Designing a nanobody against the ribosomal silencing factor RsfS

A tryptophan sits on a helix of our target, with leucines for neighbours, beside strands that carry both greasy and acidic side chains. The target is the ribosomal silencing factor RsfS from a Tissierellia bacterium, and the binder is a nanobody. All structures and binding effects here are predictions, and they may be mistaken.

The target sequence: MNSNDIARLMMKKLKERQGEDLLAYDISTASLGADVLVIATGRNTRHASALADELAELGRDSGLTLASREGRASGGWILLDFESIIVNVLDPQNRDYYALERLWKEYPLLDESSQY

The starting nanobody: QVQLVESGGGLAQAGGSLRLSCAASGRGFSRYAMAWFRQPPGKEREFVAAGNWDESITYYADSVKGRFTISRDNAKNTVYLQMNSLKPEDTAVYYCAARALYVGRSEDDYDYWGQGTQVTVSS

Structure prediction before any mutation:
């Protein structure tokens, strides 16, 4: 599976586990060496952590290497770096405050149609 | 995980220059935002400069703007702080800091820190 296919599996898993405000950007042109950036919101810090755990497992099962898991658990922002895919899972307060999609809005969404 | 080690500190005269280096070890350096903070004697640590992975977004504290320049060399896993027109008020321990992707101006934004390097500017 290529990075886009794995990211789509991640988006499906996030939806199944009731993640909110899900976005996947094609960032292959951002000079980061990554293809996709995923943003998701959990209901609270515990749910955000559970979503991140699920994605760490899915990434491993899909053959990705989890290069790092970063963020502040007390701050409710978790970053998973799978090298080709970067995932951000946030609680609602941090999602609203940081508005990460403003940084990435110039990049195309992975799927413009609702295929999740 | 990234480990950071600062170097290049020392004694300088007012009006002089120094260049600090921060060597990073570990994978993924090219995906980190990097920052410099400093702690003057008897004061709290304060923001100096920060830049994202490609330097398209940089921030400087007002007190150093126009005199200090943050830069990086991703091939060498190194970030720099070029300090020109040094003032005695620039005397501090300088710290390098990192976090994945997103540049910030607060200490709380950064997850990885070096041990610091002393800069002393005499009049």
């Amino acid at each position: 599976m290529n990075s886009n296919d794995i990211a789509r599996l991640m988006m499906k898993k996030l939806k199944e586990r009731q993640g909110e405000d899900l976005l996947a950007y094609d960032i292959s042109t951002a000079s980061l060496g990554a293809d996709v950036l995923v943003i998701a919101t959990g209901r609270n810090t515990r749910h955000a952590s559970a979503l991140a755990d699920e994605l760490a497992e899915l990434g491993r099962d899909s053959g990705l290497t989890l290069a790092s898991r970063e963020g502040r658990a007390s701050g409710g922002w978790i970053l998973l770096d799978f090298e080709s895919i970067i995932v951000n899972v946030l609680d609602p307060q941090n999602r609203d405050y940081y508005a990460l999609e403003r940084l990435w809005k110039e990049y195309p969404l992975l799927d413009e149609s609702s295929q999740y | 995980q990234v480990q950071l080690v600062e170097s290049g500190g020392g004694l300088a005269q007012a009006g002089g220059s120094l260049r600090l280096s921060c060597a990073a070890s570990g994978r993924g350096f090219s995906r980190y935002a990097m920052a410099w903070f400093r702690q003057p004697p008897g004061k709290e640590r304060e923001f100096v400069a920060a830049g994202n992975w490609d330097e398209s977004i940089t921030y400087y504290a007002d007190s150093v703007k126009g005199r200090f320049t943050i830069s990086r060399d991703n091939a060498k896993n190194t970030v720099y702080l070029q300090m020109n027109s040094l003032k005695p008020e620039d005397t501090a321990v300088y710290y390098c800091a990192a976090r994945a992707l997103y540049v910030g101006r607060s200490e709380d934004d950064y997850d990885y820190w070096g041990q610091g390097t002393q800069v002393t500017v005499s009049s």

Numbering runs sequentially along each chain, with no antibody scheme. That tryptophan is the target's Trp104, and the nanobody meets it with Trp53 from CDR2 and Tyr102 from CDR3, while CDR1 brings arginines to the target's Asp81 and Glu83. Each step edits the working design, the best so far. Edited residues are always the binder's, and their contacts are with the target.

Step 1. Introducing phenylalanine in place of Leu101 and glycine in place of Tyr102, both in CDR3, leaves predicted affinity about unchanged. Phenylalanine keeps the leucine's contacts with Leu32, Leu79 and Ile86 and adds Leu37 and Trp104. Glycine gives up the tyrosine's hydrogen bonds to Asn88 and Trp104 and most of its packing. Gain and loss may cancel, and we keep neither edit.

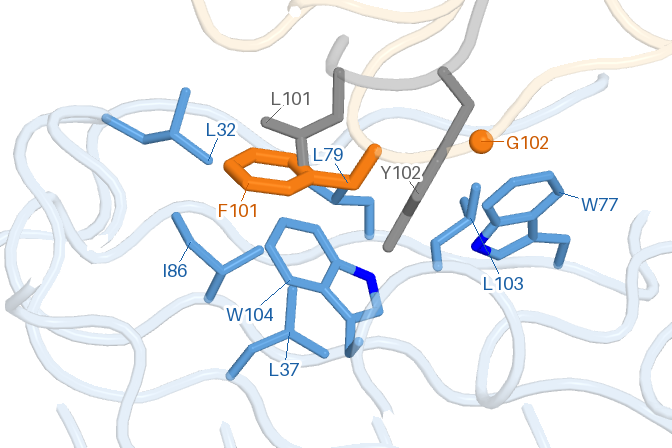
Phe101 and Gly102 near the target's Leu32, Trp77 and Trp104, with old side chains gray, new ones orange and target residues blue. Here and below, any dashes link polar atoms that lie close in one sampled model; the text goes by what most predictions agree on, which may be fewer bonds.

Step 2. What threonines in place of Asp108 and Asp109, in CDR3, do to modelled binding is leave it much as it is. Asp109's salt bridge to Arg72 goes, but both threonines make backbone hydrogen bonds with that loop residue. This charge pair seems replaceable, and the working design stands.

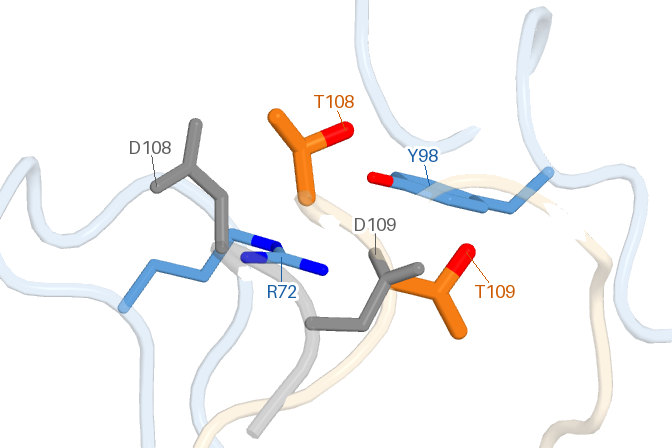
Thr108 and Thr109 with the target's Arg72 and Tyr98.

Step 3. In this model, serine in place of Ala100, in CDR3, appears to leave the binder better at binding the target. Alanine only rests against Leu79. Serine keeps that contact and hydrogen-bonds to Glu70, through the backbone as well, although the binder's Tyr32 loses its own bond there. A hydroxyl plausibly suits this boundary between greasy and acidic surface. Ser100 joins the working design.

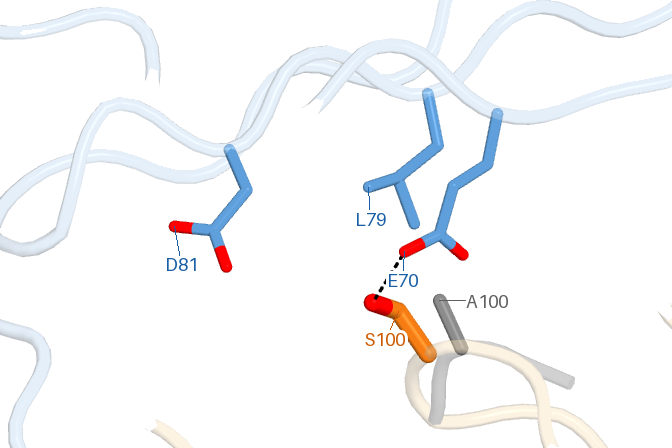
Ser100 with the target's Glu70, Leu79 and Asp81.

Step 4. With histidine in place of Tyr102 and tryptophan in place of Asp109, the complex is predicted to hold about as before. Histidine retains Leu100 and Leu103 but loses Trp77, Asn88 and Trp104. Tryptophan trades the Arg72 salt bridge for packing against Trp77 and Tyr98, perhaps making up the difference. Neither is kept.

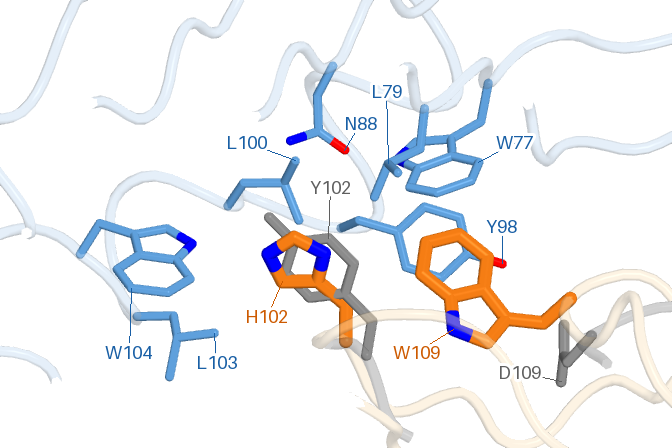
His102 and Trp109 near the target's Trp77, Tyr98 and Leu100.

Step 5. Introducing leucine in place of Tyr102 decreases predicted affinity. Leucine still lies against Trp77 and Leu100, but it cannot hydrogen-bond to Asn88 or Trp104, and it misses Leu103. The tyrosine's reach and hydroxyl probably matter, and the partner edits in steps 1 and 4 may have masked their loss. Tyr102 stays.

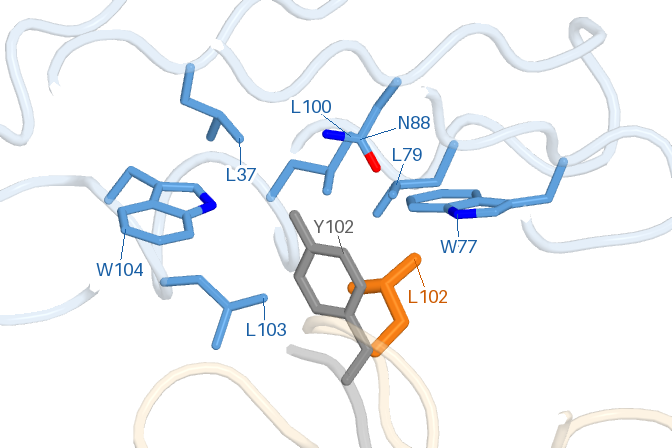
Leu102 with the target's Trp77, Asn88, Leu100 and Trp104.

Step 6. What glycine in place of Arg99, in CDR3, does to predicted binding is weaken it sharply. The variant has no reliable bound arrangement. Arginine only grazes Glu70 and Trp77, so its contacts do not explain this; it may help hold the loop in shape. We retain it.

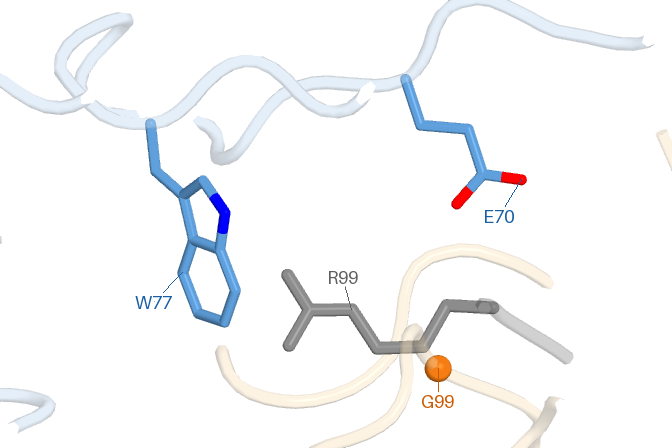
The glycine edit at position 99, with the target's Glu70 and Trp77.

Step 7. In this model, serine in place of Arg31, in CDR1, appears to make binding worse. Arginine forms a salt bridge with Asp81, packs against Leu32 and Ile86, and hydrogen-bonds to the backbone of Leu32, Gly33 and Glu83. Serine merely brushes Leu32. The binder's Arg27 picks up Asp81, but apparently cannot replace that network. Arg31 stays.

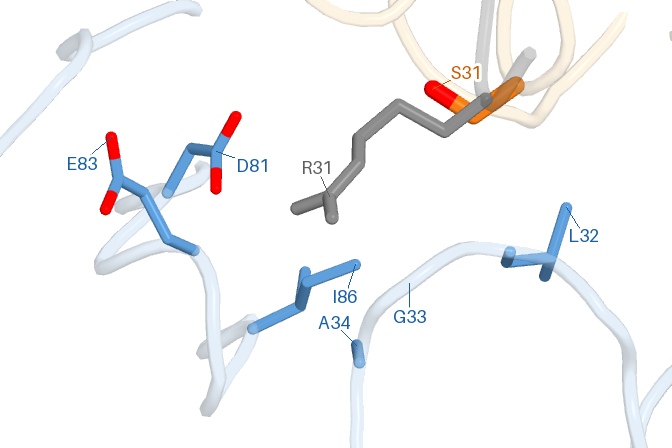
Ser31 with the target's Leu32, Gly33, Asp81 and Glu83.

Step 8. Owing to phenylalanine in place of Trp53 and glutamate in place of Leu101, the predicted complex weakens greatly, and its arrangement becomes uncertain. Both original residues press on Leu32 and Trp104. Burying a charge in that hydrophobic patch is a likely cost, but the smaller ring could contribute too. We discard both.

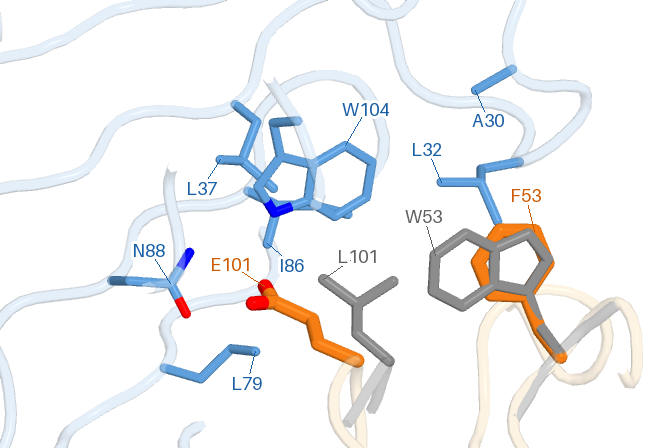
Phe53 and Glu101, laid onto the earlier design's pose, near the target's Leu32, Ile86 and Trp104.

Step 9. Introducing lysine in place of Ser100 leaves predicted affinity roughly where it is. Lysine drops the serine's hydrogen bonds to Glu70, but lies along Glu70 and Leu79, bonds to Ser68 and forms a salt bridge with Asp81. It looks like an even trade, and serine remains.

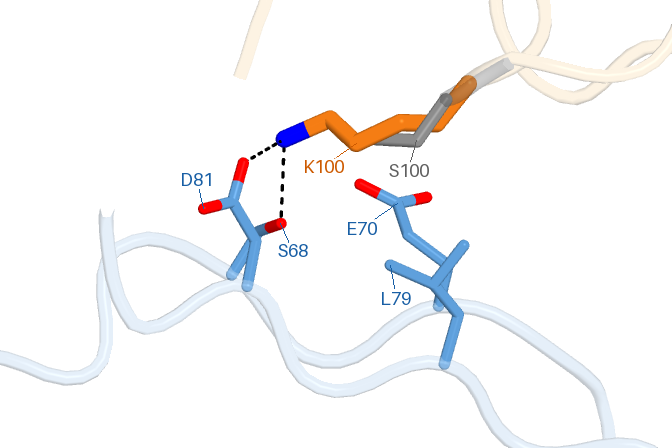
Lys100 with the target's Ser68, Glu70, Leu79 and Asp81.

Step 10. What alanine in place of Arg99 does to computed binding is weaken it. Again the binder cannot be placed with confidence, though the drop is smaller than with glycine. Since both fail to stand in for an arginine that hardly meets the target, the side chain itself seems to matter, beyond glycine's flexibility. Arg99 stays.

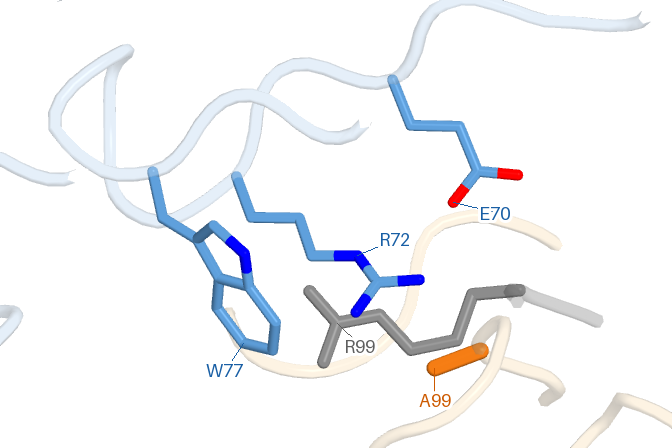
Ala99 with the target's Glu70, Arg72 and Trp77.

Step 11. In this model, leucine in place of Tyr102 with serine in place of Asp108 appears to leave a poorer binder. Leucine reaches Trp77, Tyr98 and Leu100 but again lacks the tyrosine's hydrogen bonds. Position 108 makes only glancing contact either way, and the binder's Asp109 loses its salt bridge to Arg72. The result echoes leucine alone, and we keep neither edit.

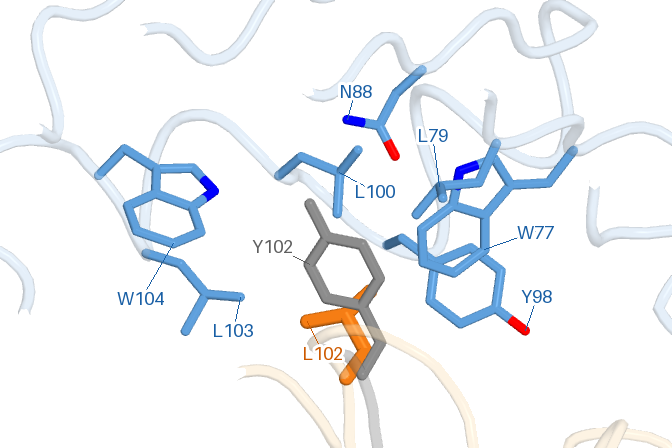
Leu102 with the target's Trp77, Tyr98, Leu100 and Trp104.

Step 12. Owing to glutamine in place of Ser30, in CDR1, and valine in place of Leu101, the predicted complex strengthens greatly. Glutamine packs against Leu32, which serine only skims. Valine releases Leu32 while holding Ile86 and Trp104. Elsewhere the binder's Ser100 gains a hydrogen bond to Asp81 and Trp53 gains one to the backbone of Ala30, while Arg31 loses its backbone bonds. The loops may seat better, though we cannot credit either edit alone. Both are carried forward.

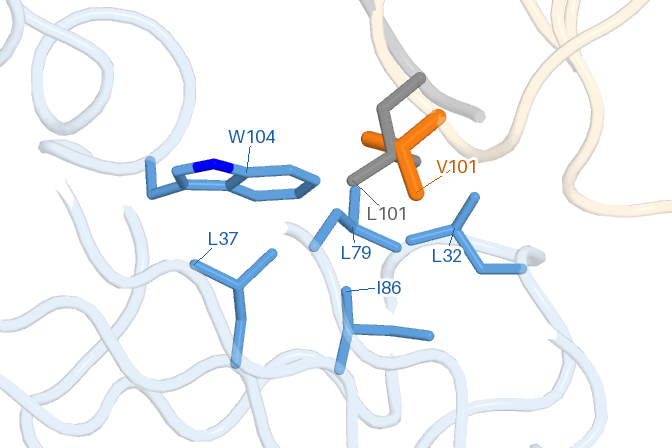
Val101 with the target's Leu32, Ile86 and Trp104.

Step 13. Introducing isoleucine in place of Gly104 and serine in place of Asp111, both in CDR3, increases predicted affinity. Isoleucine packs on Trp77, where glycine has no lasting contact. Serine replaces a negative charge beside Glu70 with a hydrogen bond to it, and the binder's Arg99 now forms a salt bridge with that glutamate. Added packing and relieved repulsion could each help. Both edits enter the working design.

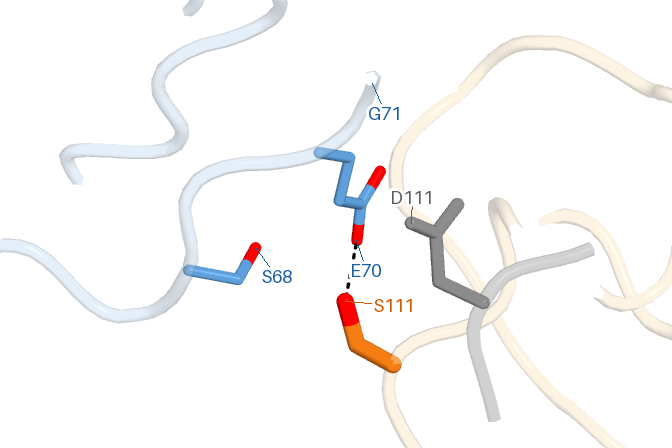
Ser111 with the target's Ser68, Glu70 and Gly71.

Step 14. What lysines in place of Ser56, in CDR2, and Ser100 do to predicted binding is weaken it severely. Lys56 reaches Glu106, where serine has no steady contact, and Lys100 turns a hydrogen bond with Asp81 into a salt bridge. Yet the binder's Arg99 loses its hold on Glu70. Lysine at 100 is tolerated in step 9, so the cause may be Lys56, the changed surroundings or both. Neither is kept.

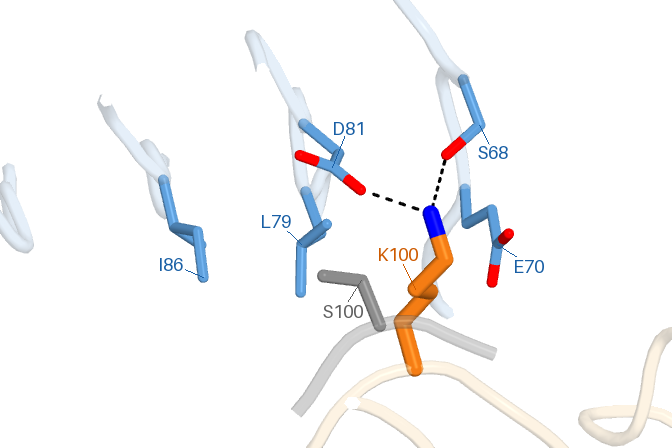
Lys100 with the target's Ser68, Glu70, Leu79 and Asp81.

Step 15. In this model, tyrosine in place of Arg27, in CDR1, with valine in place of Ser100 appears to leave binding no better or worse. Tyrosine exchanges the Glu83 salt bridge for packing on that residue. Valine loses the hydrogen bond to Asp81 but keeps the backbone bond to Glu70 and packs against Leu79 and Ile86. The working design stands.

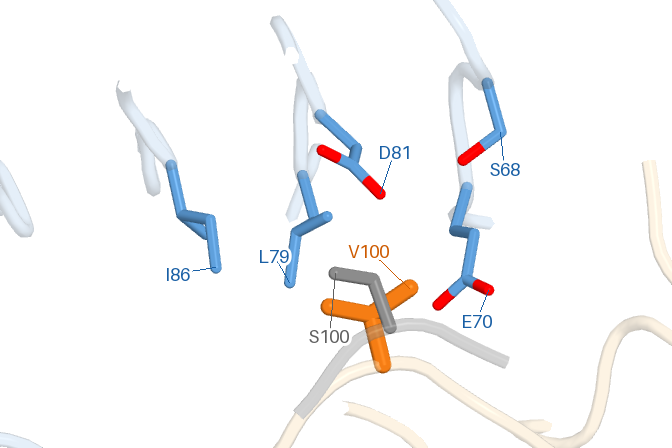
Val100 with the target's Glu70, Leu79, Asp81 and Ile86.

Step 16. Owing to leucine in place of Ser100, the modelled complex weakens. Leucine keeps the backbone bond to Glu70 and packs on Glu70, Leu79 and Asp81, but has no hydroxyl for Asp81. The binder's Arg99 also loses its salt bridge to Glu70, as in step 14, which suggests that longer side chains here disturb that pairing. Serine stays.

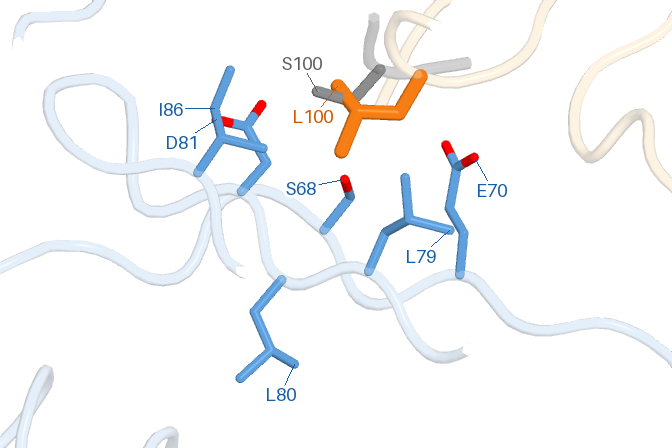
Leu100 with the target's Glu70, Leu79 and Asp81.

The best design overall is the one from step 13, carrying Gln30, Ser100, Val101, Ile104 and Ser111. It is predicted to bind far better than the start, with a confidently modelled interface.

Its sequence: QVQLVESGGGLAQAGGSLRLSCAASGRGFQRYAMAWFRQPPGKEREFVAAGNWDESITYYADSVKGRFTISRDNAKNTVYLQMNSLKPEDTAVYYCAARSVYVIRSEDDYSYWGQGTQVTVSS

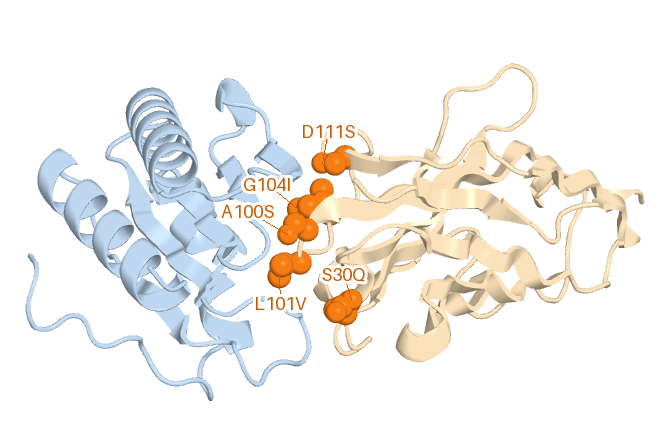
The whole final complex, with the target pale blue, the binder pale orange and side chains that differ from the start as orange spheres.

So what does this target want? The predictions favor hydrophobic cover for its Leu32, Ile86, Trp77 and Trp104, supplied by the binder's Trp53, Val101, Tyr102 and Ile104, with Gln30 also resting on Leu32. Tyrosine at 102 offers both reach and a hydrogen bond. For the target's acidic Glu70 and Asp81, they favor arginines at binder positions 31 and 99 and small hydroxyl side chains at 100 and 111. The binder's salt bridges from positions 27 and 109 look more negotiable.

The predictions argue against shortening Arg31 or Arg99, and against leucine at 100 or 102. More tentatively, since these changes come in pairs, they disfavor an acid at 101 or 111, and adding lysines for salt bridges where an existing one is lost.